# Minibinder design against a Deinococcus PadR family DNA-binding transcriptional regulator

Target sequence: MNTPAMDPQQLKGHLDLLLLATLEDSPRYGGQIIADVQAATDGFFNLREGTLYPALHRLEKAGWISGEFQQLPRGGSPVKVYTLTPTGRTELREQREKYERFASAVRGVIGGSV

Starting binder sequence: DVKDIIELFYEYFYHTGNREPAAEFWQLLQNAGETSPEELLERAKEVYRKYKKLLDDDDFDFFR

Backbone model:
Amino acid sequence: MNTPAMDPQQLKGHLDLLLLATLEDSPRYGGQIIADVQAATDGFFNLREGTLYPALHRLEKAGWISGEFQQLPRGGSPVKVYTLTPTGRTELREQREKYERFASAVRGVIGGSV
Amino acid sequence: DVKDIIELFYEYFYHTGNREPAAEFWQLLQNAGETSPEELLERAKEVYRKYKKLLDDDDFDFFR
């Protein structure tokens, strides 16, 4: 294995953007977020619950997402379903734009200089 | 504060399939309105100590 589990520092640097983006079009609970990120990245990002839930807590305290406990149709214990807030939509747009600018700048050097 | 931390532990244990700790943290949430903040904190610490070996990340070090 030449690439162990993803470096937490690298994931942490992009985690907010990934989480906000997964909530852009519909509310989700934590299991759905993990599955969506894994599917969208072909398994490159494999979020663990121990990384996910502290991050969701921080985003909620920032006011960017809102969580509400709901009963699932199957019954059982309630789950917290997260929704992107209006402030969170603004933050998502800003973080997405910053990332796109950064990625374009890197490509300008790597692709043009190599 | 304490209630937010209890919610976080409930979510973690629920979604990792640890039904017993999830149920205990959920019970604390249901009783929170009738429990002083100090008593709620102490009860949360008791549940945390009972199940902390099931936590797989240092990000959960809220009760150190």

All structures and effects on binding described here were predicted by computation and assessed at the interface, not measured.

## Round 1: Y10W/T16R

Both mutations were in the binder's first helix. Y10 rested against target F69 and hydrogen-bonded to the backbone of target P78, while T16 lay against target E49.

The pair was predicted to weaken binding. No reliable bound structure emerged, so the new contacts could not be read. Tryptophan is bulkier than tyrosine and lacks its hydroxyl, which may have disturbed the fit at P78. Arginine could in principle pair with E49, but its separate effect was unknown. The starting sequence remained the working design.

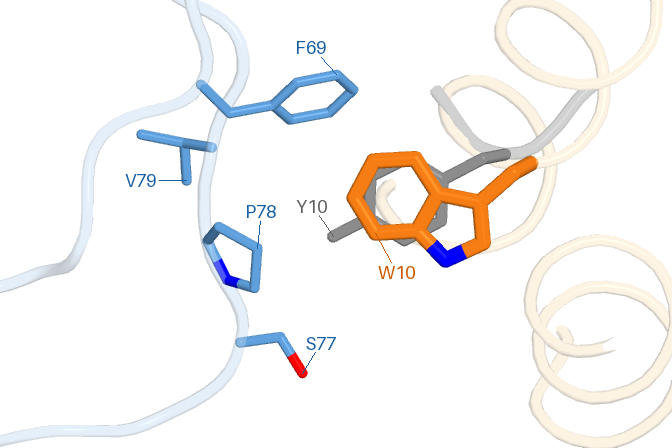
Y10W beside target F69, S77, P78 and V79, with the old side chain in gray, the new one in orange and target residues in blue. Here and below, any dashes link polar atoms that lie close in one sampled model; only those that persist from model to model count as bonds in the text.

## Round 2: L8F/D56S

L8, in the binder's first helix, sat against Y53 and H57 on a target helix. Binder D56, in a loop, only grazed target R48.

Together the mutations were predicted to impair binding, and they were dropped. The binder could not be placed with confidence. A rigid phenyl ring may have fitted poorly between the target's rings, although the loss of an acid near R48 could also have mattered.

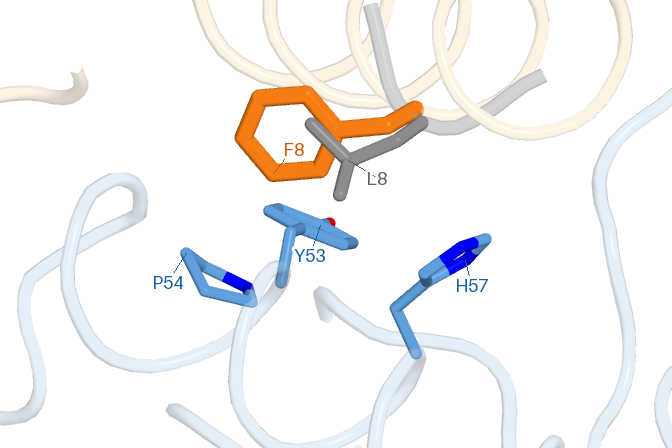
L8F with target Y53, P54 and H57.

## Round 3: Y10F/E11S

Binder Y10 contacted target F69 and the P78 backbone. Its helical neighbor E11 lay against target Y53, K80 and Y82 and hydrogen-bonded to Y82.

Predicted binding weakened greatly, and the pair was discarded. The model gave no dependable placement. Phenylalanine lacks the tyrosine hydroxyl, and serine is probably too short to reach Y82, so hydrogen bonds may have been lost at both positions.

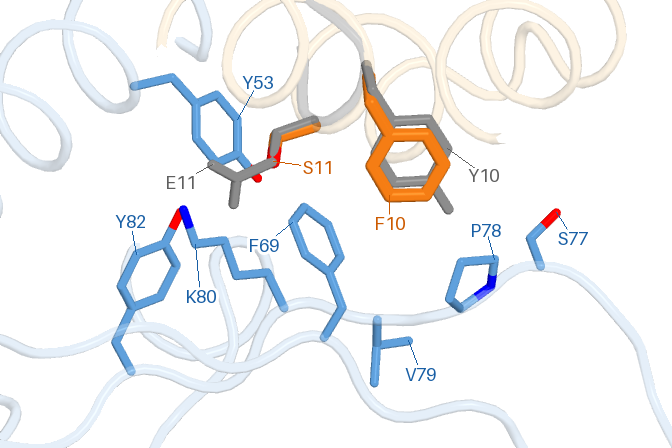
Y10F/E11S with target Y53, F69, P78, K80 and Y82.

## Round 4: Y10N/Y14W

These mutations replaced tyrosines one turn apart on the binder's first helix. Y10 met target F69 and P78, while Y14 leaned on target S77 and V79 and hydrogen-bonded to the S77 backbone.

The result was a predicted impairment of binding, so neither was kept. The bound arrangement was too uncertain to inspect. Asparagine would offer F69 much less surface, and tryptophan might crowd the target loop around S77, but the two effects could not be separated.

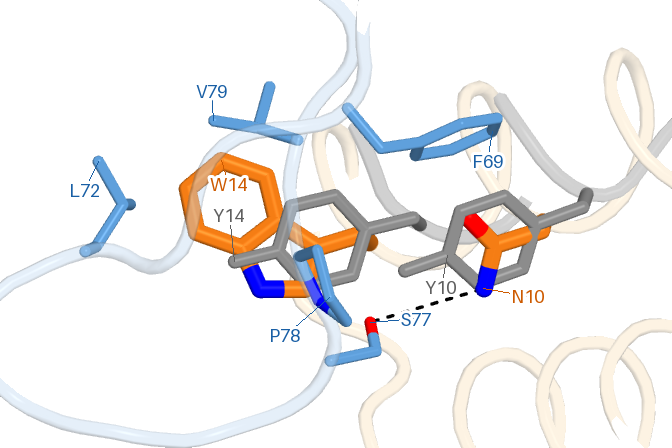
Y10N/Y14W with target F69, L72, S77, P78 and V79.

## Round 5: D56E

Binder loop residue D56 made only marginal contact with target R48. The mutation lengthened it while preserving its charge.

Predicted binding was essentially unchanged, and the working design kept aspartate. The glutamate lay near target E49, another negative charge. Any repulsion was apparently mild, perhaps because a peripheral loop side chain can move away.

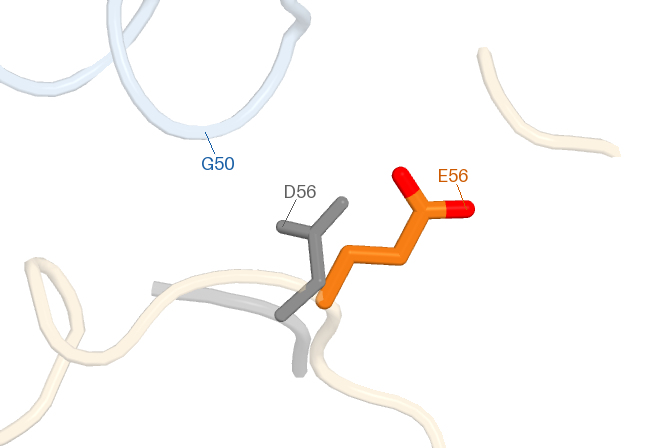
D56E near target G50.

## Round 6: E7D/E11L

On the binder's first helix, E7 lay against target F69 and formed a salt bridge with target K80. Binder E11 touched target Y53, K80 and Y82, with a hydrogen bond to the last.

This combination was predicted to weaken binding and was set aside. No trustworthy complex was obtained. Leucine can neither accept a hydrogen bond from Y82 nor complement the charge of K80, and aspartate has less reach than glutamate. Either change could have contributed.

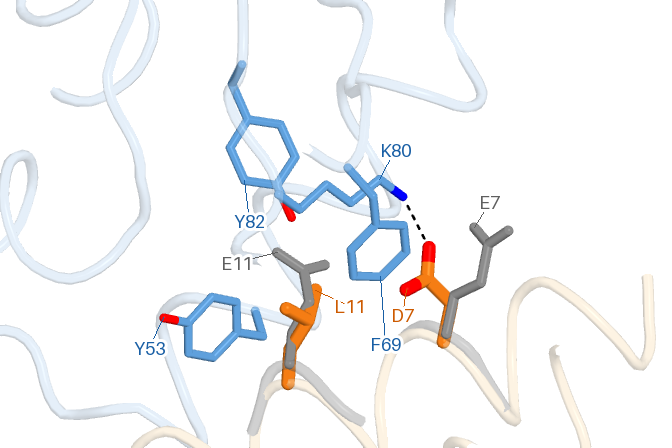
E7D/E11L with target Y53, F69, K80 and Y82.

## Round 7: R64Q

R64, the binder's C-terminal residue, had no persistent contact with the target.

The mutation made no appreciable difference to predicted binding and was not adopted. Glutamine also stayed clear of the target, suggesting that the charge at this end of the chain mattered little.

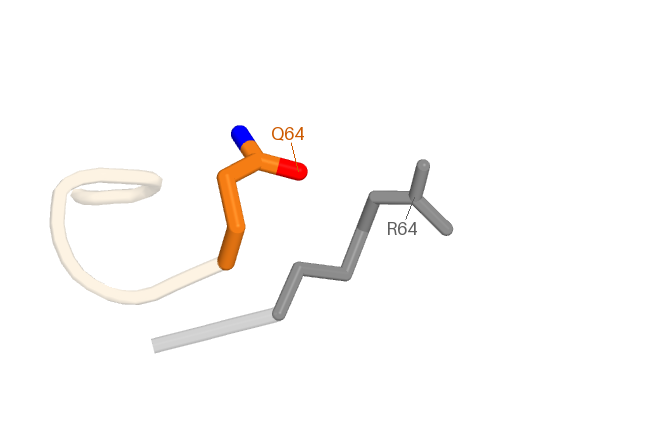
R64Q, with no target residue near enough to be drawn.

## Round 8: Y10F/F60L

Binder Y10 engaged target F69 and the P78 backbone. F60, in the binder's C-terminal loop, covered G50 and P54 on a target helix.

The mutations were predicted to impair binding severely, and the working design stood. The binder's position was unresolved. Both pairs containing Y10F had now fared very poorly, which hinted at a role for the hydroxyl without isolating it. Leucine may also have covered the glycine and proline less well than a flat ring.

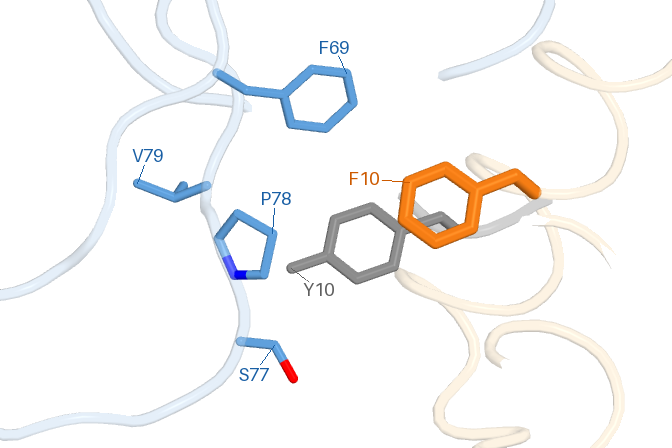
Y10F with target F69, S77, P78 and V79.

## Round 9: Y14N/H15F

Near the end of the binder's first helix, Y14 touched target S77 and V79 and bonded to the S77 backbone. Binder H15 lay against target Y29, Y53 and V79.

Predicted binding stayed about level, so the pair was not carried forward. N14 hydrogen-bonded to target S77 and the P78 backbone, while F15 settled against target G31, I34, E49 and Y53. Binder F62 also gained contact with target P54. So much rearrangement with no net effect suggested that gains and losses had offset each other.

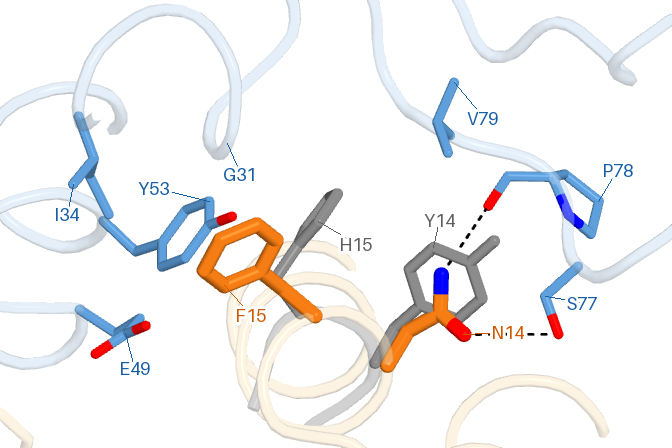
Y14N/H15F with target G31, I34, E49, Y53, S77 and P78.

## Round 10: E11A/W26M

Binder E11 hydrogen-bonded to target Y82 and touched Y53 and K80. W26, on the binder's second helix, rested on target F69 and P78.

A large weakening of binding was predicted, and both mutations were rejected. No credible docked structure was available. Alanine removed the carboxylate and methionine removed a broad aromatic face, so the binder may have lost support at both sites.

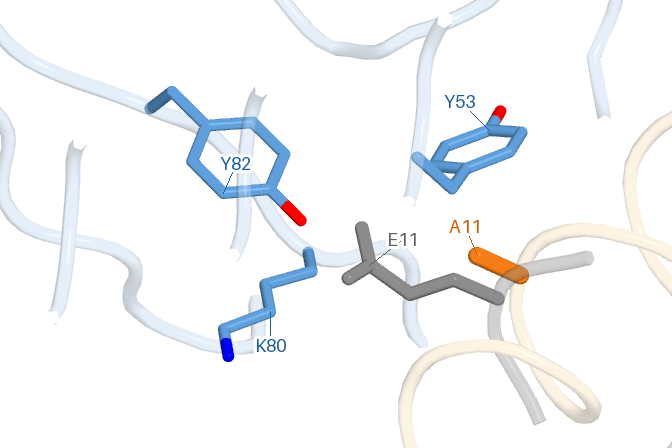
E11A with target Y53, K80 and Y82.

## Round 11: Y14N

This round changed only binder Y14, whose ring lay against target S77 and V79 and which hydrogen-bonded to the S77 backbone.

Y14N was predicted to strengthen binding greatly and entered the working design. The asparagine hydrogen-bonded to the backbone of target P78. Binder H15 left target V79, picked up contact with E49 and formed a hydrogen bond to Y53. A compact amide probably suited the target loop better than a large ring and let its neighbor settle differently. Comparison with round 9 implied that H15F had cancelled this benefit, possibly because phenylalanine cannot make the same bond to Y53.

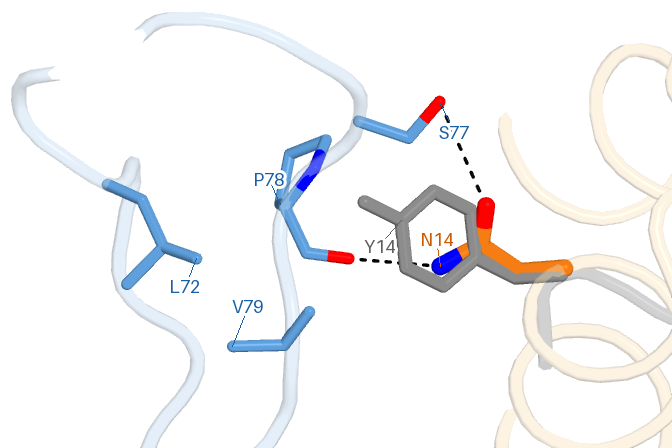
Y14N with target L72, S77, P78 and V79.

## Round 12: E11Y/H15R

Binder E11 still touched target Y53 and K80 and bonded to Y82. Binder H15 now lay against target E49 and Y53, hydrogen-bonding to the latter.

The pair was predicted to impair binding sharply and was abandoned. Its bound geometry could not be established. Both replacements were larger and may have crowded Y53. Serine, leucine, alanine and tyrosine at binder position 11 had all accompanied predicted losses, consistent with a need for glutamate, though each came with another mutation.

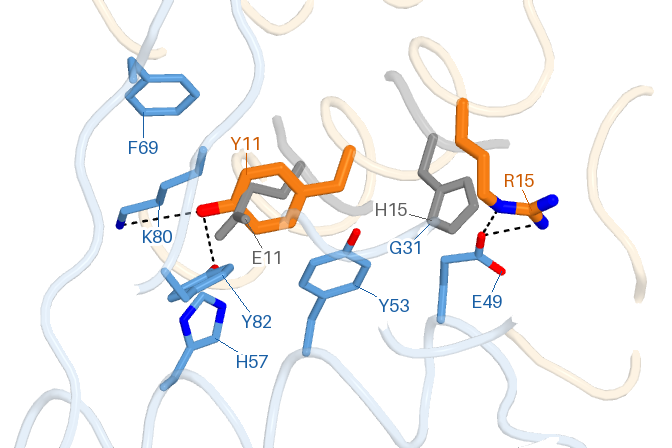
E11Y/H15R with target G31, E49, Y53, K80 and Y82.

## Round 13: E7D

Binder E7 rested on target F69 and paired with the positive charge of target K80. This time it was shortened by one methylene with no accompanying mutation.

Predicted binding was much weaker, so glutamate stayed. D7 retained the F69 contact and the salt bridge, packed against K80 and lay close to the like charge of target E60. Binder D56 gained a salt bridge with target R48. These contacts did not readily explain so large a loss. The shorter side chain may have reached K80 only by shifting the helix unfavorably.

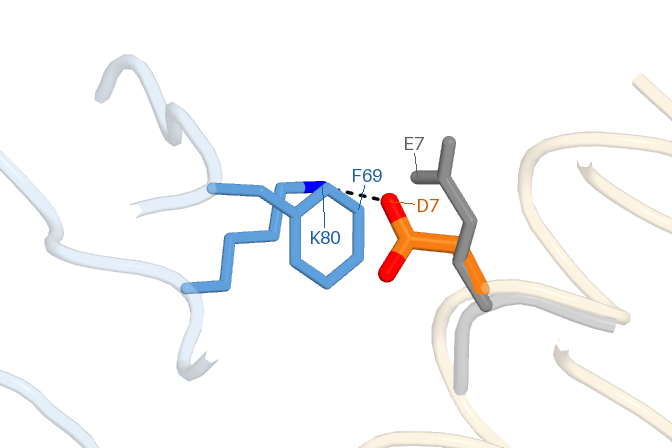
E7D with target F69 and K80.

## Round 14: D4Q/W26E

In the working design, D4, early in the first helix, touched target H57. Binder W26 lay over target F69 and P78.

These mutations were predicted to weaken binding and were not retained. Q4 contacted target E60 instead, E26 made no lasting contact, and binder N14 lost its hydrogen bond to the P78 backbone. Replacing an aromatic face with a charge plausibly loosened the hold around F69 and P78, but a contribution from D4Q could not be excluded.

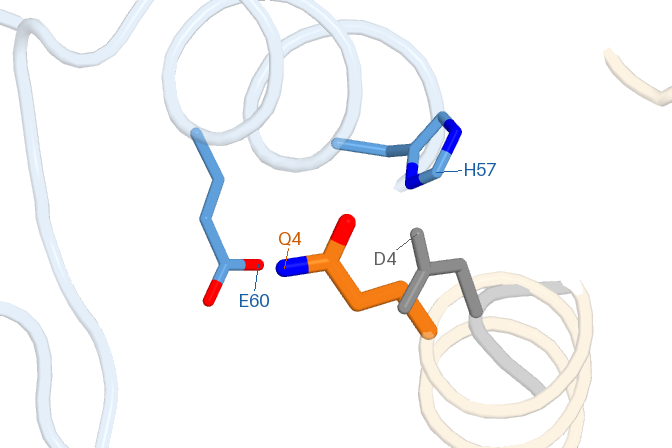
D4Q with target H57 and E60.

## Round 15: H15S/D57S

Binder H15 touched target E49 and Y53 and hydrogen-bonded to Y53. Binder loop residue D57 had no stable contact with the target.

The two serines were predicted to improve binding, and both joined the working design. S15 preserved the packing and hydrogen bond with Y53 using a smaller side chain. S57 moved against target G50 and hydrogen-bonded to its backbone. Removing a negative charge may have helped the loop approach this site next to target E49. Neither mutation was tested alone, so the gain belonged to the pair.

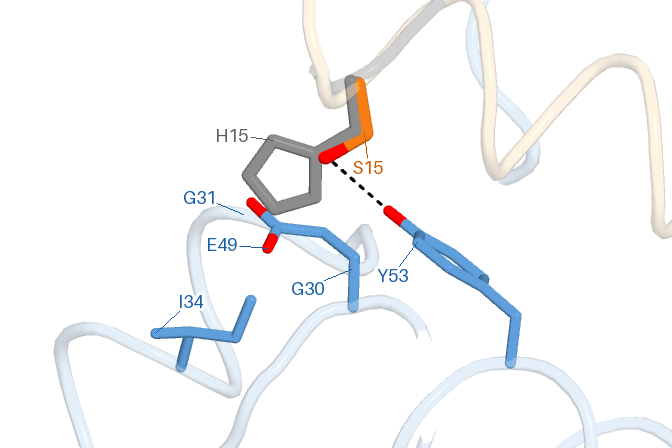
H15S with target G30, G31, I34, E49 and Y53.

## Round 16: D4S/L8M

By now binder D4 only brushed target H57. One helical turn along, binder L8 sat against target Y53 and H57.

Binding was predicted to strengthen, and the working design took both mutations. S4 hydrogen-bonded to H57, while M8 kept the leucine's contacts and extended to target P54. Flexible methionine may have followed this surface better than leucine or the phenylalanine of round 2, though its share could not be separated from that of S4. Binder E7 now lay near target E60, so that like-charge proximity alone was unlikely to explain round 13.

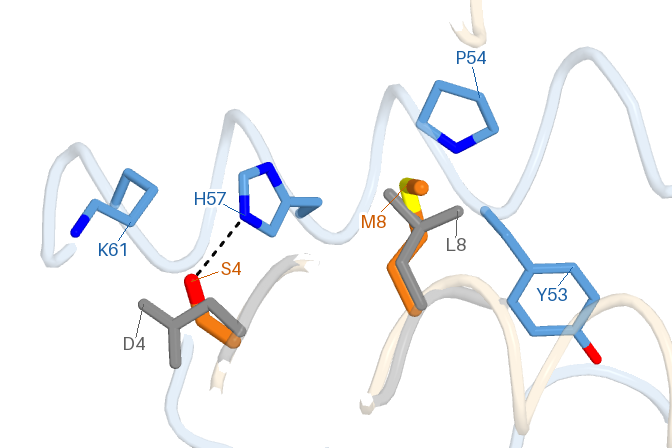
D4S/L8M with target Y53, P54, H57 and K61.

## Round 17: Y12H/F62W

Y12, on the binder's first helix, covered target E49, G50 and Y53. F62, in the binder's C-terminal loop, leaned on target H57.

The pair was predicted to impair binding, leaving the working design as it was. H12 kept E49 and Y53 but lost G50, and W62 had no consistent contact. Binder S15 gained packing and a hydrogen bond with target E49, but binder S4 lost its bond to H57 and binder S57 came away from G50. The altered ring sizes may have unsettled the contacts gained in the previous two rounds.

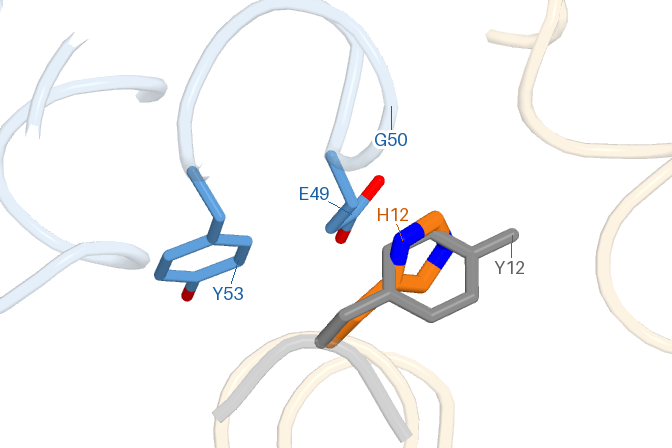
Y12H with target E49, G50 and Y53.

## Final design

The best design was the one from round 16, carrying D4S/L8M/Y14N/H15S/D57S. It was predicted to bind much more strongly than the starting sequence, and its interface was modelled with confidence.

Final binder sequence: DVKSIIEMFYEYFNSTGNREPAAEFWQLLQNAGETSPEELLERAKEVYRKYKKLLDSDDFDFFR

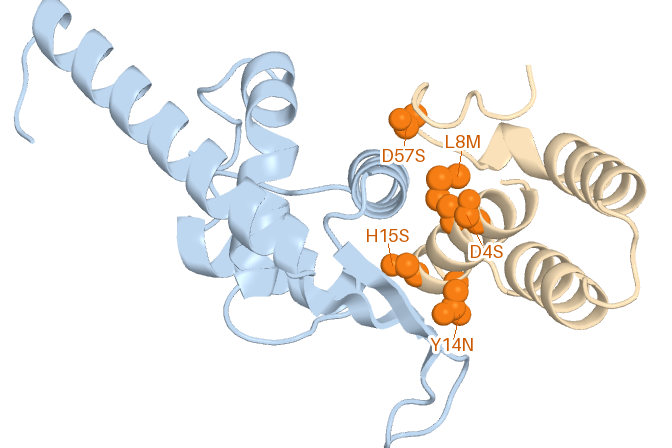
The whole final complex, with the target in pale blue, the binder in pale orange and side chains that differ from the start as orange spheres.

## What this target wants from a binder

The predictions favored a binder helix spanning two parts of the target: the helical face from E49 to H57, and the strands and loop bearing F69, P78, K80 and Y82. Toward the strands, binder position 7 needed the length of glutamate for its pairing with K80, and even aspartate was costly. Binder E11 bonded to Y82, while binder Y10 and W26 covered F69 and P78. All three appeared worth preserving, although they were changed only in pairs with other mutations.

Small polar side chains were favored around this core. The clearest case was asparagine at binder position 14, bonding to the target's P78 backbone. Serines at binder positions 4, 15 and 57 bonded to target H57, Y53 and the G50 backbone, respectively, and each arrived in a pair predicted to improve binding.

On the helical face, the favored design placed flexible methionine at binder position 8 against target Y53, P54 and H57. It kept the binder's aromatic Y12 and F60 over target G50, and F62 on target H57. Binder T16 touched target E49, and binder D59 formed a salt bridge with target K12, though neither was tested alone.

The predictions argued against shortening binder E7, placing bulky rings at binder positions 8, 14 or 15, and stripping the hydrogen-bonding groups from Y10 or E11, with the firmest evidence at positions 7 and 14. The binder's peripheral D56E and R64Q mutations offered no predicted gain.